# Designing a minibinder for a DNA ligase BRCT domain

Our target is the BRCT domain of DNA ligase from Treponema pallidum.

Here is its sequence: HVHAPLHGMSFCFSGDLDGMTRAQAIALVQRLGGTVKTAVSTQLTYLVSNDPHGQSRKCQNAVRCGVRIISEHVFLALCTPGT

And here is the starting minibinder: SQAAKQLFLEVLREYIKENAGDKGKTIFQVKAEVLANFEDEAKRRGFSSRIIARVLEFLAEAFKEMLEQGKSTMEEALEFFERVINQ

Co-folded model of the target and the binder:
């Protein structure tokens, strides 16, 4: 019986999402107990990107900082109890 | 696709081998990493994005059911997923 499944996790978004706006994604993370960051750092848990091998500065920074990049589909799967 | 579900079991088994004894990860962190690993491997093996998305939805619901049963360790997850995928 978990009401905050993203507790302790932080997310940053790079690029467009297919199924929702950036604002909707931010609200979803916050509703599920997670936090949203505007920049990639070593303290970020996940970068969400549908183009992880692209030329995005955030994606390049995630690789450099050792931050896992996940797709929108994986992000949505993490949000399943709250969606 | 049953083949994609079997791939998930393969990915989960490998994850547990590599991360056995790591008590610093919550089950939600395990979920995130295993699902991301699954998607990467499924793409490499040529599964379509539609199949991958449908299996991810199934896996997310299965994780929810597992947690509702009070199961939260990597070993409990493997036992749970072996049962629901192979039945």
């Amino acid at each position: 019986h978990v009401h905050a499944p993203l507790h302790g996790m932080s997310f940053c978004f790079s690029g467009d999402l297919d199924g929702m706006t950036r604002a909707q994604a931010i609200a979803l993370v916050q509703r599920l107990g997670g936090t949203v960051k505007t920049a990639v750092s070593t303290q970020l848990t996940y970068l969400v990107s549908n183009d992880p091998h692209g030329q995005s500065r955030k994606c390049q920074n995630a690789v450099r900082c050792g931050v896992r990049i996940i797709s929108e589909h994986v992000f949505l799967a993490l949000c399943t109890p709250g969606t | 696709s049953q083949a994609a579900k079997q791939l998930f079991l393969e990915v989960l088994r490998e994850y547990i081998k590599e991360n056995a004894g790591d008590k610093g990860k919550t089950i939600f962190q395990v979920k995130a990493e295993v699902l991301a690993n699954f998607e990467d491997e499924a793409k490499r093996r040529g599964f379509s994005s539609r199949i991958i998305a449908r299996v991810l939805e199934f896996l997310a619901e299965a994780f929810k059911e597992m947690l509702e049963q009070g199961k939260s360790t990597m070993e409990e997850a493997l036992e749970f997923f072996e049962r629901v995928i192979n039945q």

Every structure and binding outcome that follows is a computed prediction, with no assay behind it.

## Helix 3 against the target's helix

We begin with L56F, on the binder's helix 3, where the leucine rests against target H73 and V74. Under L56F, predicted binding is better. The phenylalanine keeps those neighbours and reaches target A77 as well, so the larger ring may cover this surface more fully. Over on helix 2, binder Q29 gains contact with target M9, and binder E33 gains a hydrogen bond to target Y46. We carry L56F forward.

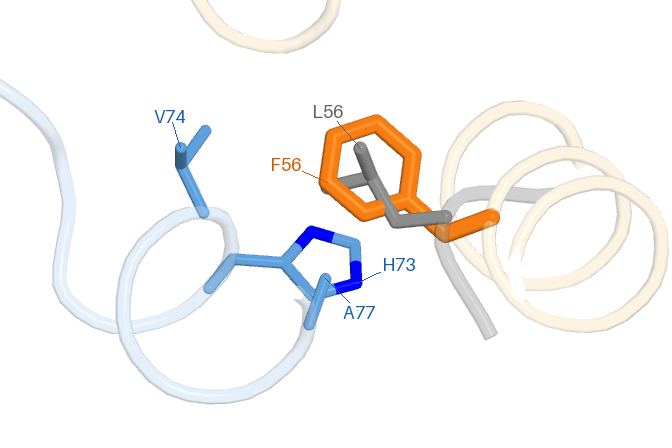
Binder mutation L56F beside target H73, V74 and A77, with the old side chain gray, the new one orange and the target's residues blue. Each close-up shows one of several predicted models, with close polar atoms joined by dashes; the text counts only contacts that most of the models share.

Next comes F56Y, which adds a hydroxyl to the ring lying against target H73, V74 and A77. What this does to predicted binding, relative to the best design so far, is reduce it sharply. The tyrosine touches only H73. Burying a hydroxyl without a partner is costly, which may keep it off the nonpolar V74 and A77.

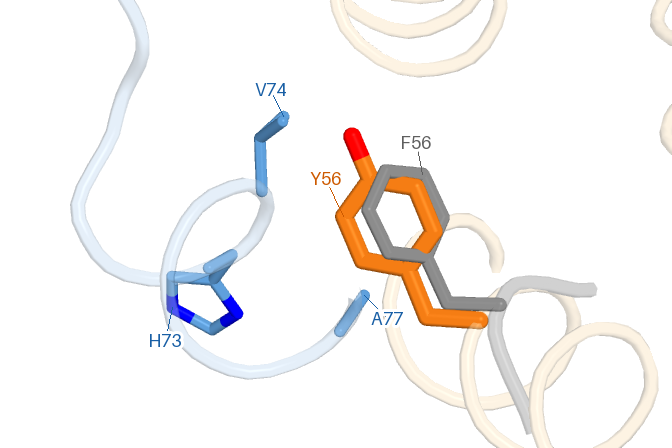
Binder mutation F56Y beside target H73, V74 and A77.

One turn along the helix, A60M replaces an alanine that just grazes target T80. This variant is predicted to bind less strongly. The methionine does settle against target A77 and T80, so added contact is no guarantee of improvement. Perhaps a long side chain is awkward to accommodate between these helices.

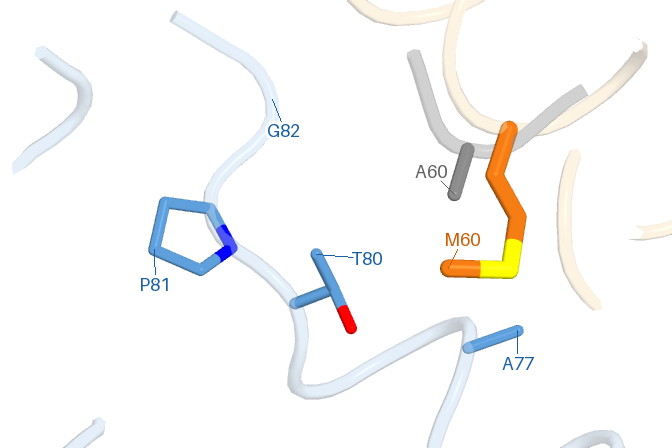
Binder mutation A60M with target A77, T80, P81 and G82.

Round four, F56R, puts arginine in place of the ring that covers target H73, V74 and A77. Under this mutation, predicted binding is far worse. The binder can no longer be placed reliably, so we have no new contacts to inspect. A charge presumably suits this largely nonpolar patch poorly.

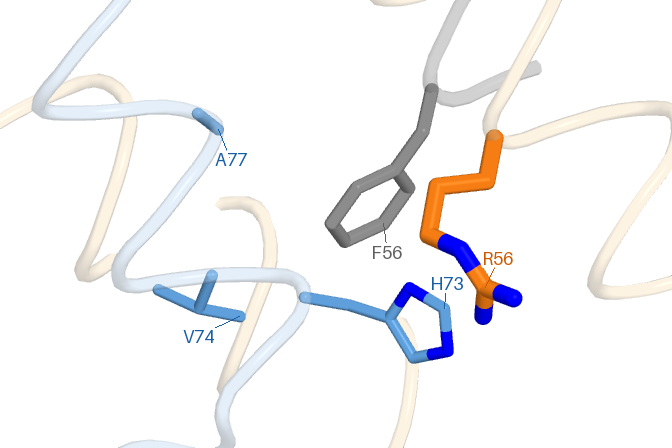
Binder mutation F56R, shown with target H73, V74 and A77.

## Helix 2 and the target's strand and loops

Now let's cross to the binder's helix 2 for E33Q. The glutamate lies against Y46, on a target strand, and hydrogen-bonds to it. The effect of E33Q on computed binding is a large reduction. Glutamine only brushes target Y46 and R68. Binder F28 also loses target P5, and binder Q29 loses target M9 and a backbone hydrogen bond with Y46. Since glutamine is nearly the same shape as glutamate, the charged carboxylate seems to be what matters.

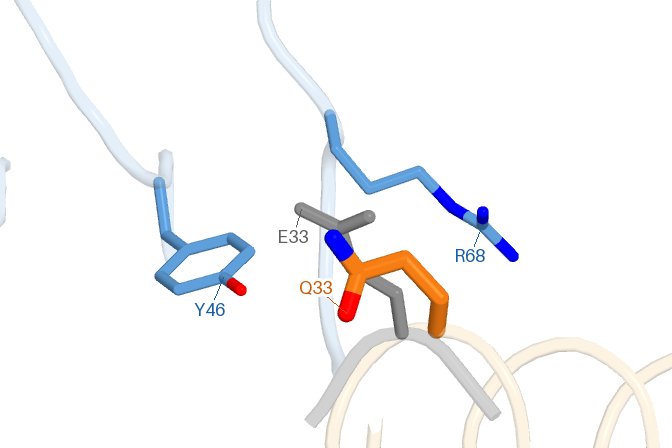
Binder mutation E33Q beside target Y46 and R68.

E33N swaps that same glutamate, the partner of target Y46, for a shorter amide. This variant is expected to bind less strongly than the best design so far. Asparagine makes only glancing contact with target Y46 and R68, and the same neighbouring contacts disappear. This time, though, binder F28 reaches target G82 and T83, and binder K31 hydrogen-bonds to the G82 backbone, which may cushion the loss.

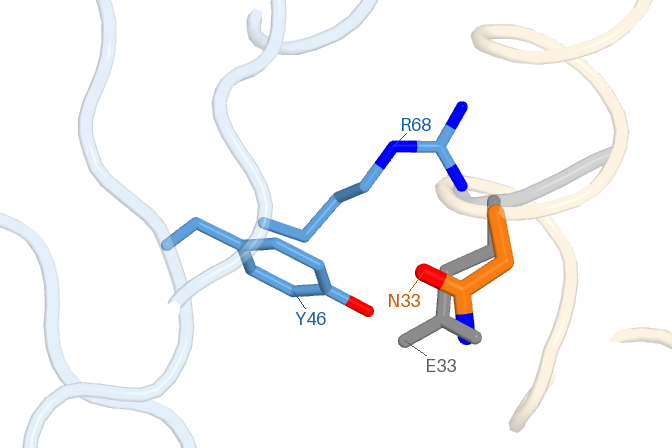
Binder mutation E33N beside target Y46 and R68.

Round seven changes well-separated spots on helix 2 with F28V+E39N. Binder F28 sits against target V2 and P5, while binder E39 hydrogen-bonds to target S71 and H73. Under the pair, predicted binding is much worse, and no dependable arrangement of the complex emerges. Shrinking the ring could cost nonpolar contact, and replacing the acid could cost hydrogen bonds, but we can't divide the blame.

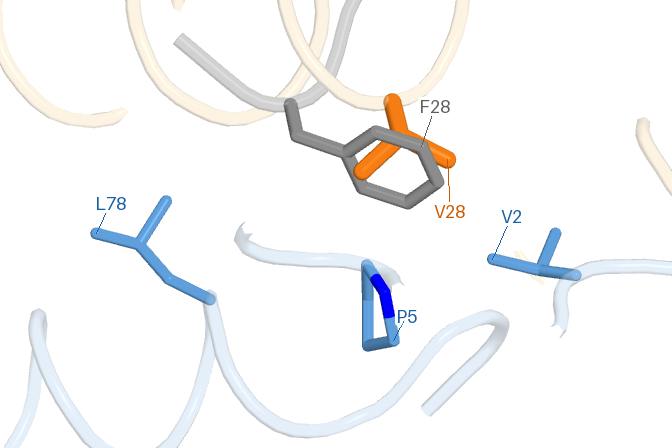
The F28V mutation of this pair, with target V2, P5 and L78.

Then we have A36V+A53R. Binder A36, on helix 2, touches target V74, and binder A53, on helix 3, skims target H73. What the pair does to modelled binding is weaken it greatly. The valine meets target R68, I70 and V74, while the arginine still hardly reaches H73. Binder E33 loses its hydrogen bond to target Y46, and binder F56 loses target A77. Either mutation could be responsible.

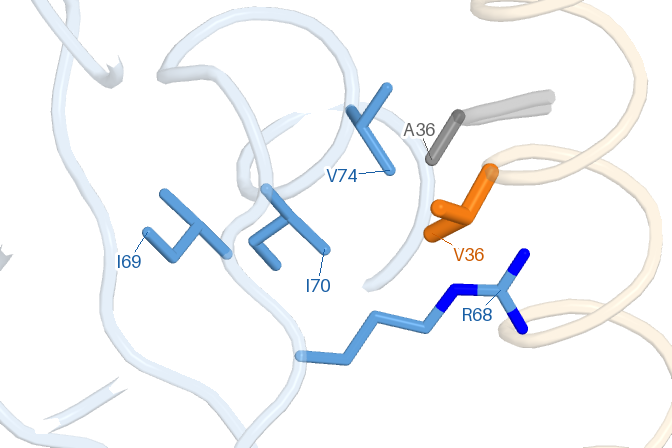
The A36V mutation of this pair, with target R68, I69, I70 and V74.

Round nine takes A36V alone, again replacing the alanine that touches target V74. This variant is predicted to bind far less strongly than the best design so far. Valine once more contacts target R68, I70 and V74, and now binder E39 loses its hydrogen bond to target H73. So the valine is enough to do the damage, perhaps by wedging a branched side chain into a space suited to a methyl group.

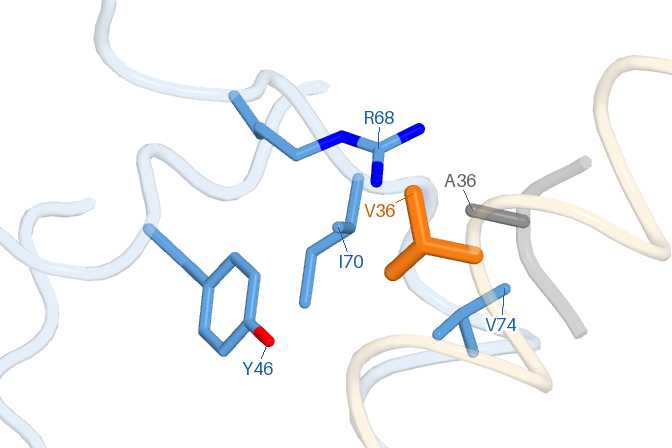
Binder mutation A36V among target Y46, R68, I70 and V74.

What about Q29H? This helix 2 glutamine touches target M9 and shares a backbone hydrogen bond with target Y46. Under Q29H, predicted binding is essentially unaffected. Histidine gives up M9 but hydrogen-bonds to Y46, and binder E33 and D40 form salt bridges with target R68. The gains and losses may simply cancel, and we keep the glutamine.

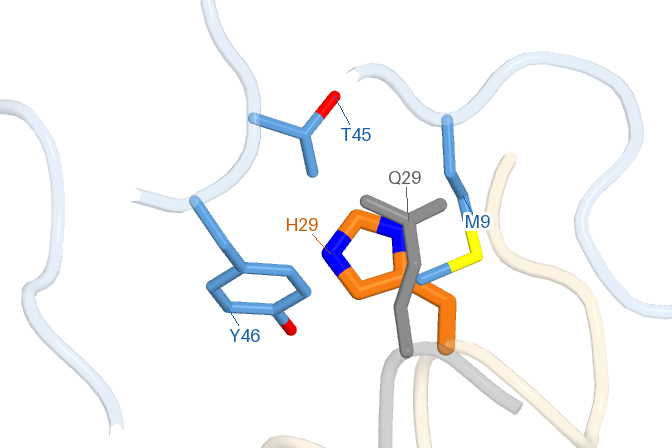
Binder mutation Q29H near target M9, T45 and Y46.

## Across both binder helices

E33V+K64A replaces the glutamate bonded to target Y46, along with a helix 3 lysine that lightly touches target P81. What this does to expected binding is lower it steeply. Valine scarcely meets target Y46 and R68, the alanine has no lasting contact, and binder F28 and Q29 lose the same contacts as under E33Q. That fits a need for the carboxylate, although K64A may contribute.

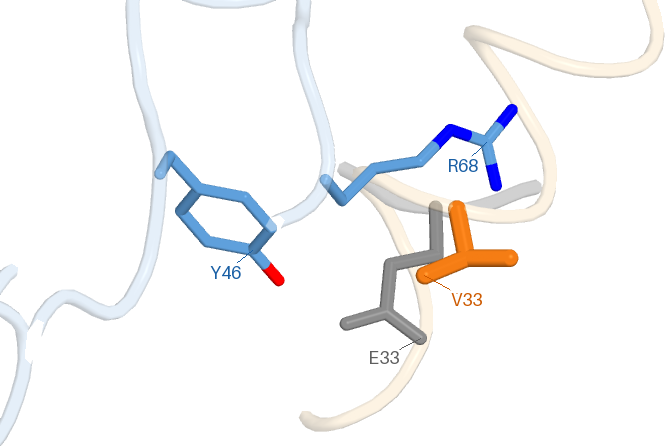
The E33V mutation of this pair, with target Y46 and R68.

Round twelve is A53L+F56L, both on helix 3. The alanine grazes target H73, and the phenylalanine spans target H73, V74 and A77. The variant is predicted to bind less strongly. Both leucines lean on H73, leaving binder position 56 without V74 and A77. Losing the ring is a plausible cause, though this round doesn't isolate it.

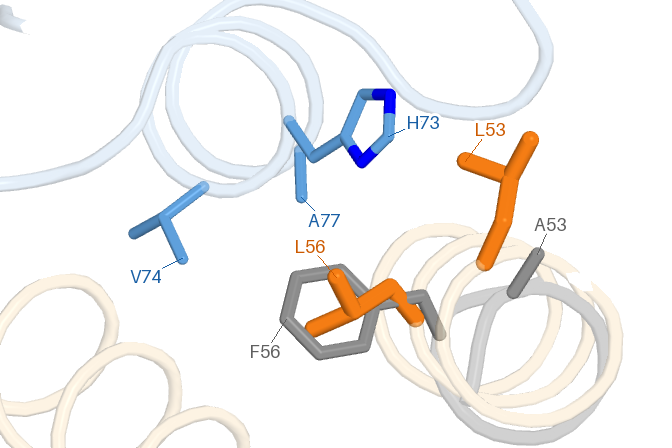
Binder mutations A53L+F56L with target H73, V74 and A77.

Back on helix 2, E39H replaces the glutamate that hydrogen-bonds to target S71 and H73. Under E39H, computed binding is far worse, and the binder finds no convincing position on the target. Histidine likely can't reproduce the reach and charge of glutamate, a shortcoming that the earlier asparagine would share.

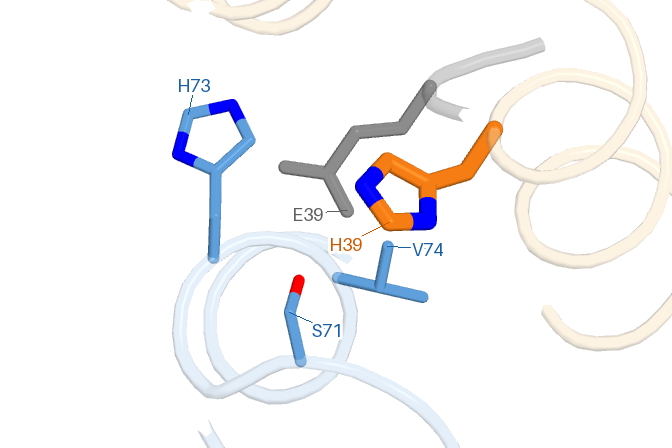
Binder mutation E39H, shown with target S71, H73 and V74.

A60G removes the helix 3 methyl group that just brushes target T80. What this does to predicted binding is improve it. The glycine makes no persistent contact and nothing changes elsewhere, so the contacts don't explain the gain. With methionine having fared worse than alanine, we might guess that less bulk lets the helices sit together more comfortably. A60G joins L56F in the best design so far.

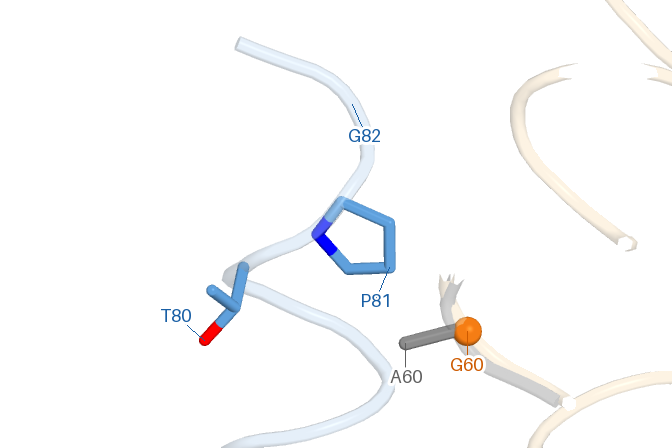
Binder mutation A60G near target T80, P81 and G82.

On that background, F56L restores the starting leucine in place of the ring against target H73, V74 and A77. This variant is expected to bind much less strongly. Leucine holds H73 and V74 but misses A77, and binder Q29 and E33 both lose their hydrogen bonds with target Y46. The ring may therefore help to seat helix 2 as well as its own helix.

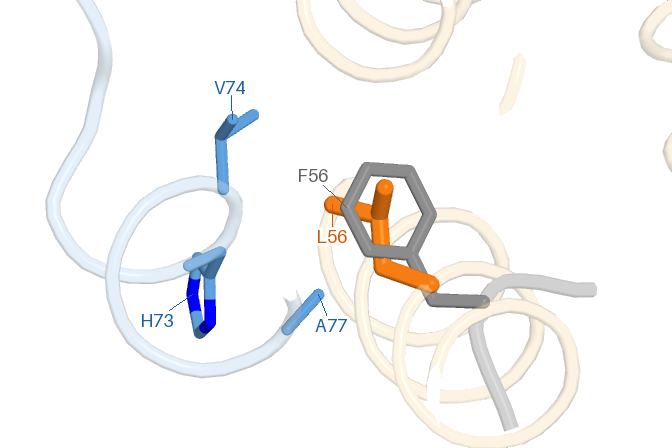
Binder mutation F56L beside target H73, V74 and A77.

Round sixteen brings back A36V, now alongside binder G60, replacing the helix 2 alanine that meets target V74. Under this mutation, modelled binding is far worse. Valine reaches target R68, I70 and V74 as before, and despite some gains elsewhere, binder E33 no longer nestles against target Y46. Crowding remains the likely reading.

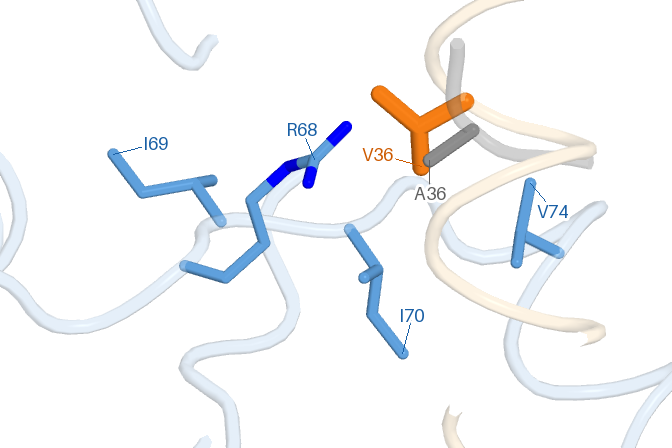
Binder mutation A36V with target R68, I69, I70 and V74.

Now consider K31I+L67V. Binder K31, on helix 2, hydrogen-bonds to the backbone of target A77, while binder L67, on helix 3, has no stable contact with the target. The effect of the pair on predicted binding is an improvement, and we keep both. The isoleucine makes no consistent contact, but the valine meets target V2 and P81. Binder F28 gains target P81, and binder F63 gains target L78 and P81. In exchange, binder Q29, E39 and F56 let go of target M9, H73 and A77, respectively. The new nonpolar cluster may outweigh those losses, though we can't credit either mutation alone.

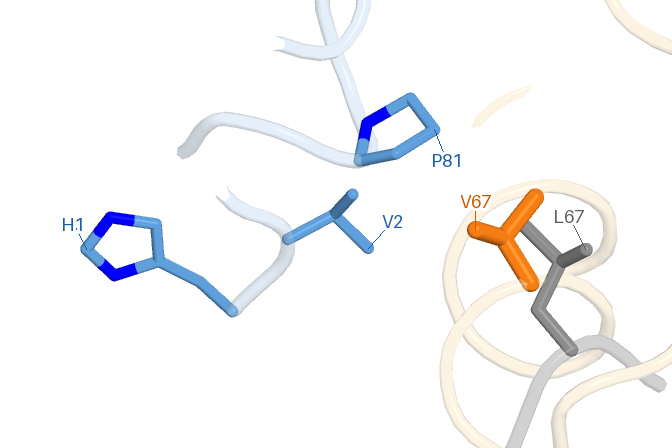
The L67V mutation of this pair, with target H1, V2 and P81.

## The interface as a whole

The best design overall is L56F+A60G+K31I+L67V. It is predicted to bind far better than the starting design, and its interface is modelled with confidence.

Here is its sequence: SQAAKQLFLEVLREYIKENAGDKGKTIFQVIAEVLANFEDEAKRRGFSSRIIARVFEFLGEAFKEMVEQGKSTMEEALEFFERVINQ

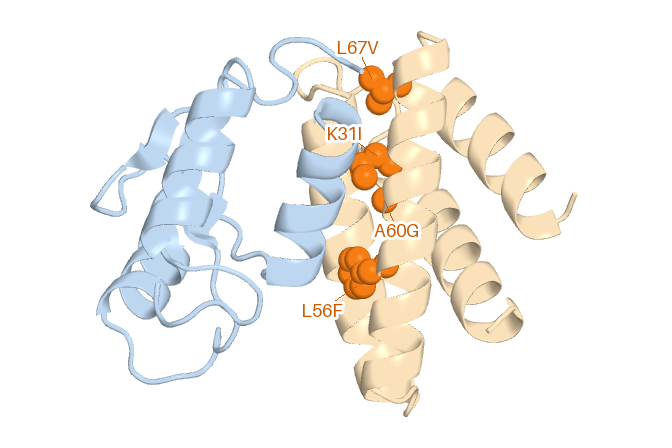
The whole final complex, with the target pale blue, the binder pale orange and the side chains that differ from the start as orange spheres.

So what does this target want from a binder? On helix 3, the predictions favor phenylalanine at position 56, against target H73 and V74, and as little bulk as possible at position 60. They also favor I31 and V67, tested only together. With that pair, binder F28, F63 and V67 gather on the nonpolar patch formed by target V2, P5, L78 and P81, and binder K64 lies along target T80 and P81.

On helix 2, they favor glutamates at positions 33 and 39, hydrogen-bonded to target Y46 and S71 respectively, with a small alanine at 36. Binder position 29 accepts glutamine or histidine. Binder A32, L35 and N37 also contact the target, but no round tests them.

The things to avoid in the binder, by these predictions, are a hydroxyl, a charge or the smaller leucine at 56, extra bulk at 36 or 60, and the loss of either glutamate at 33 or 39.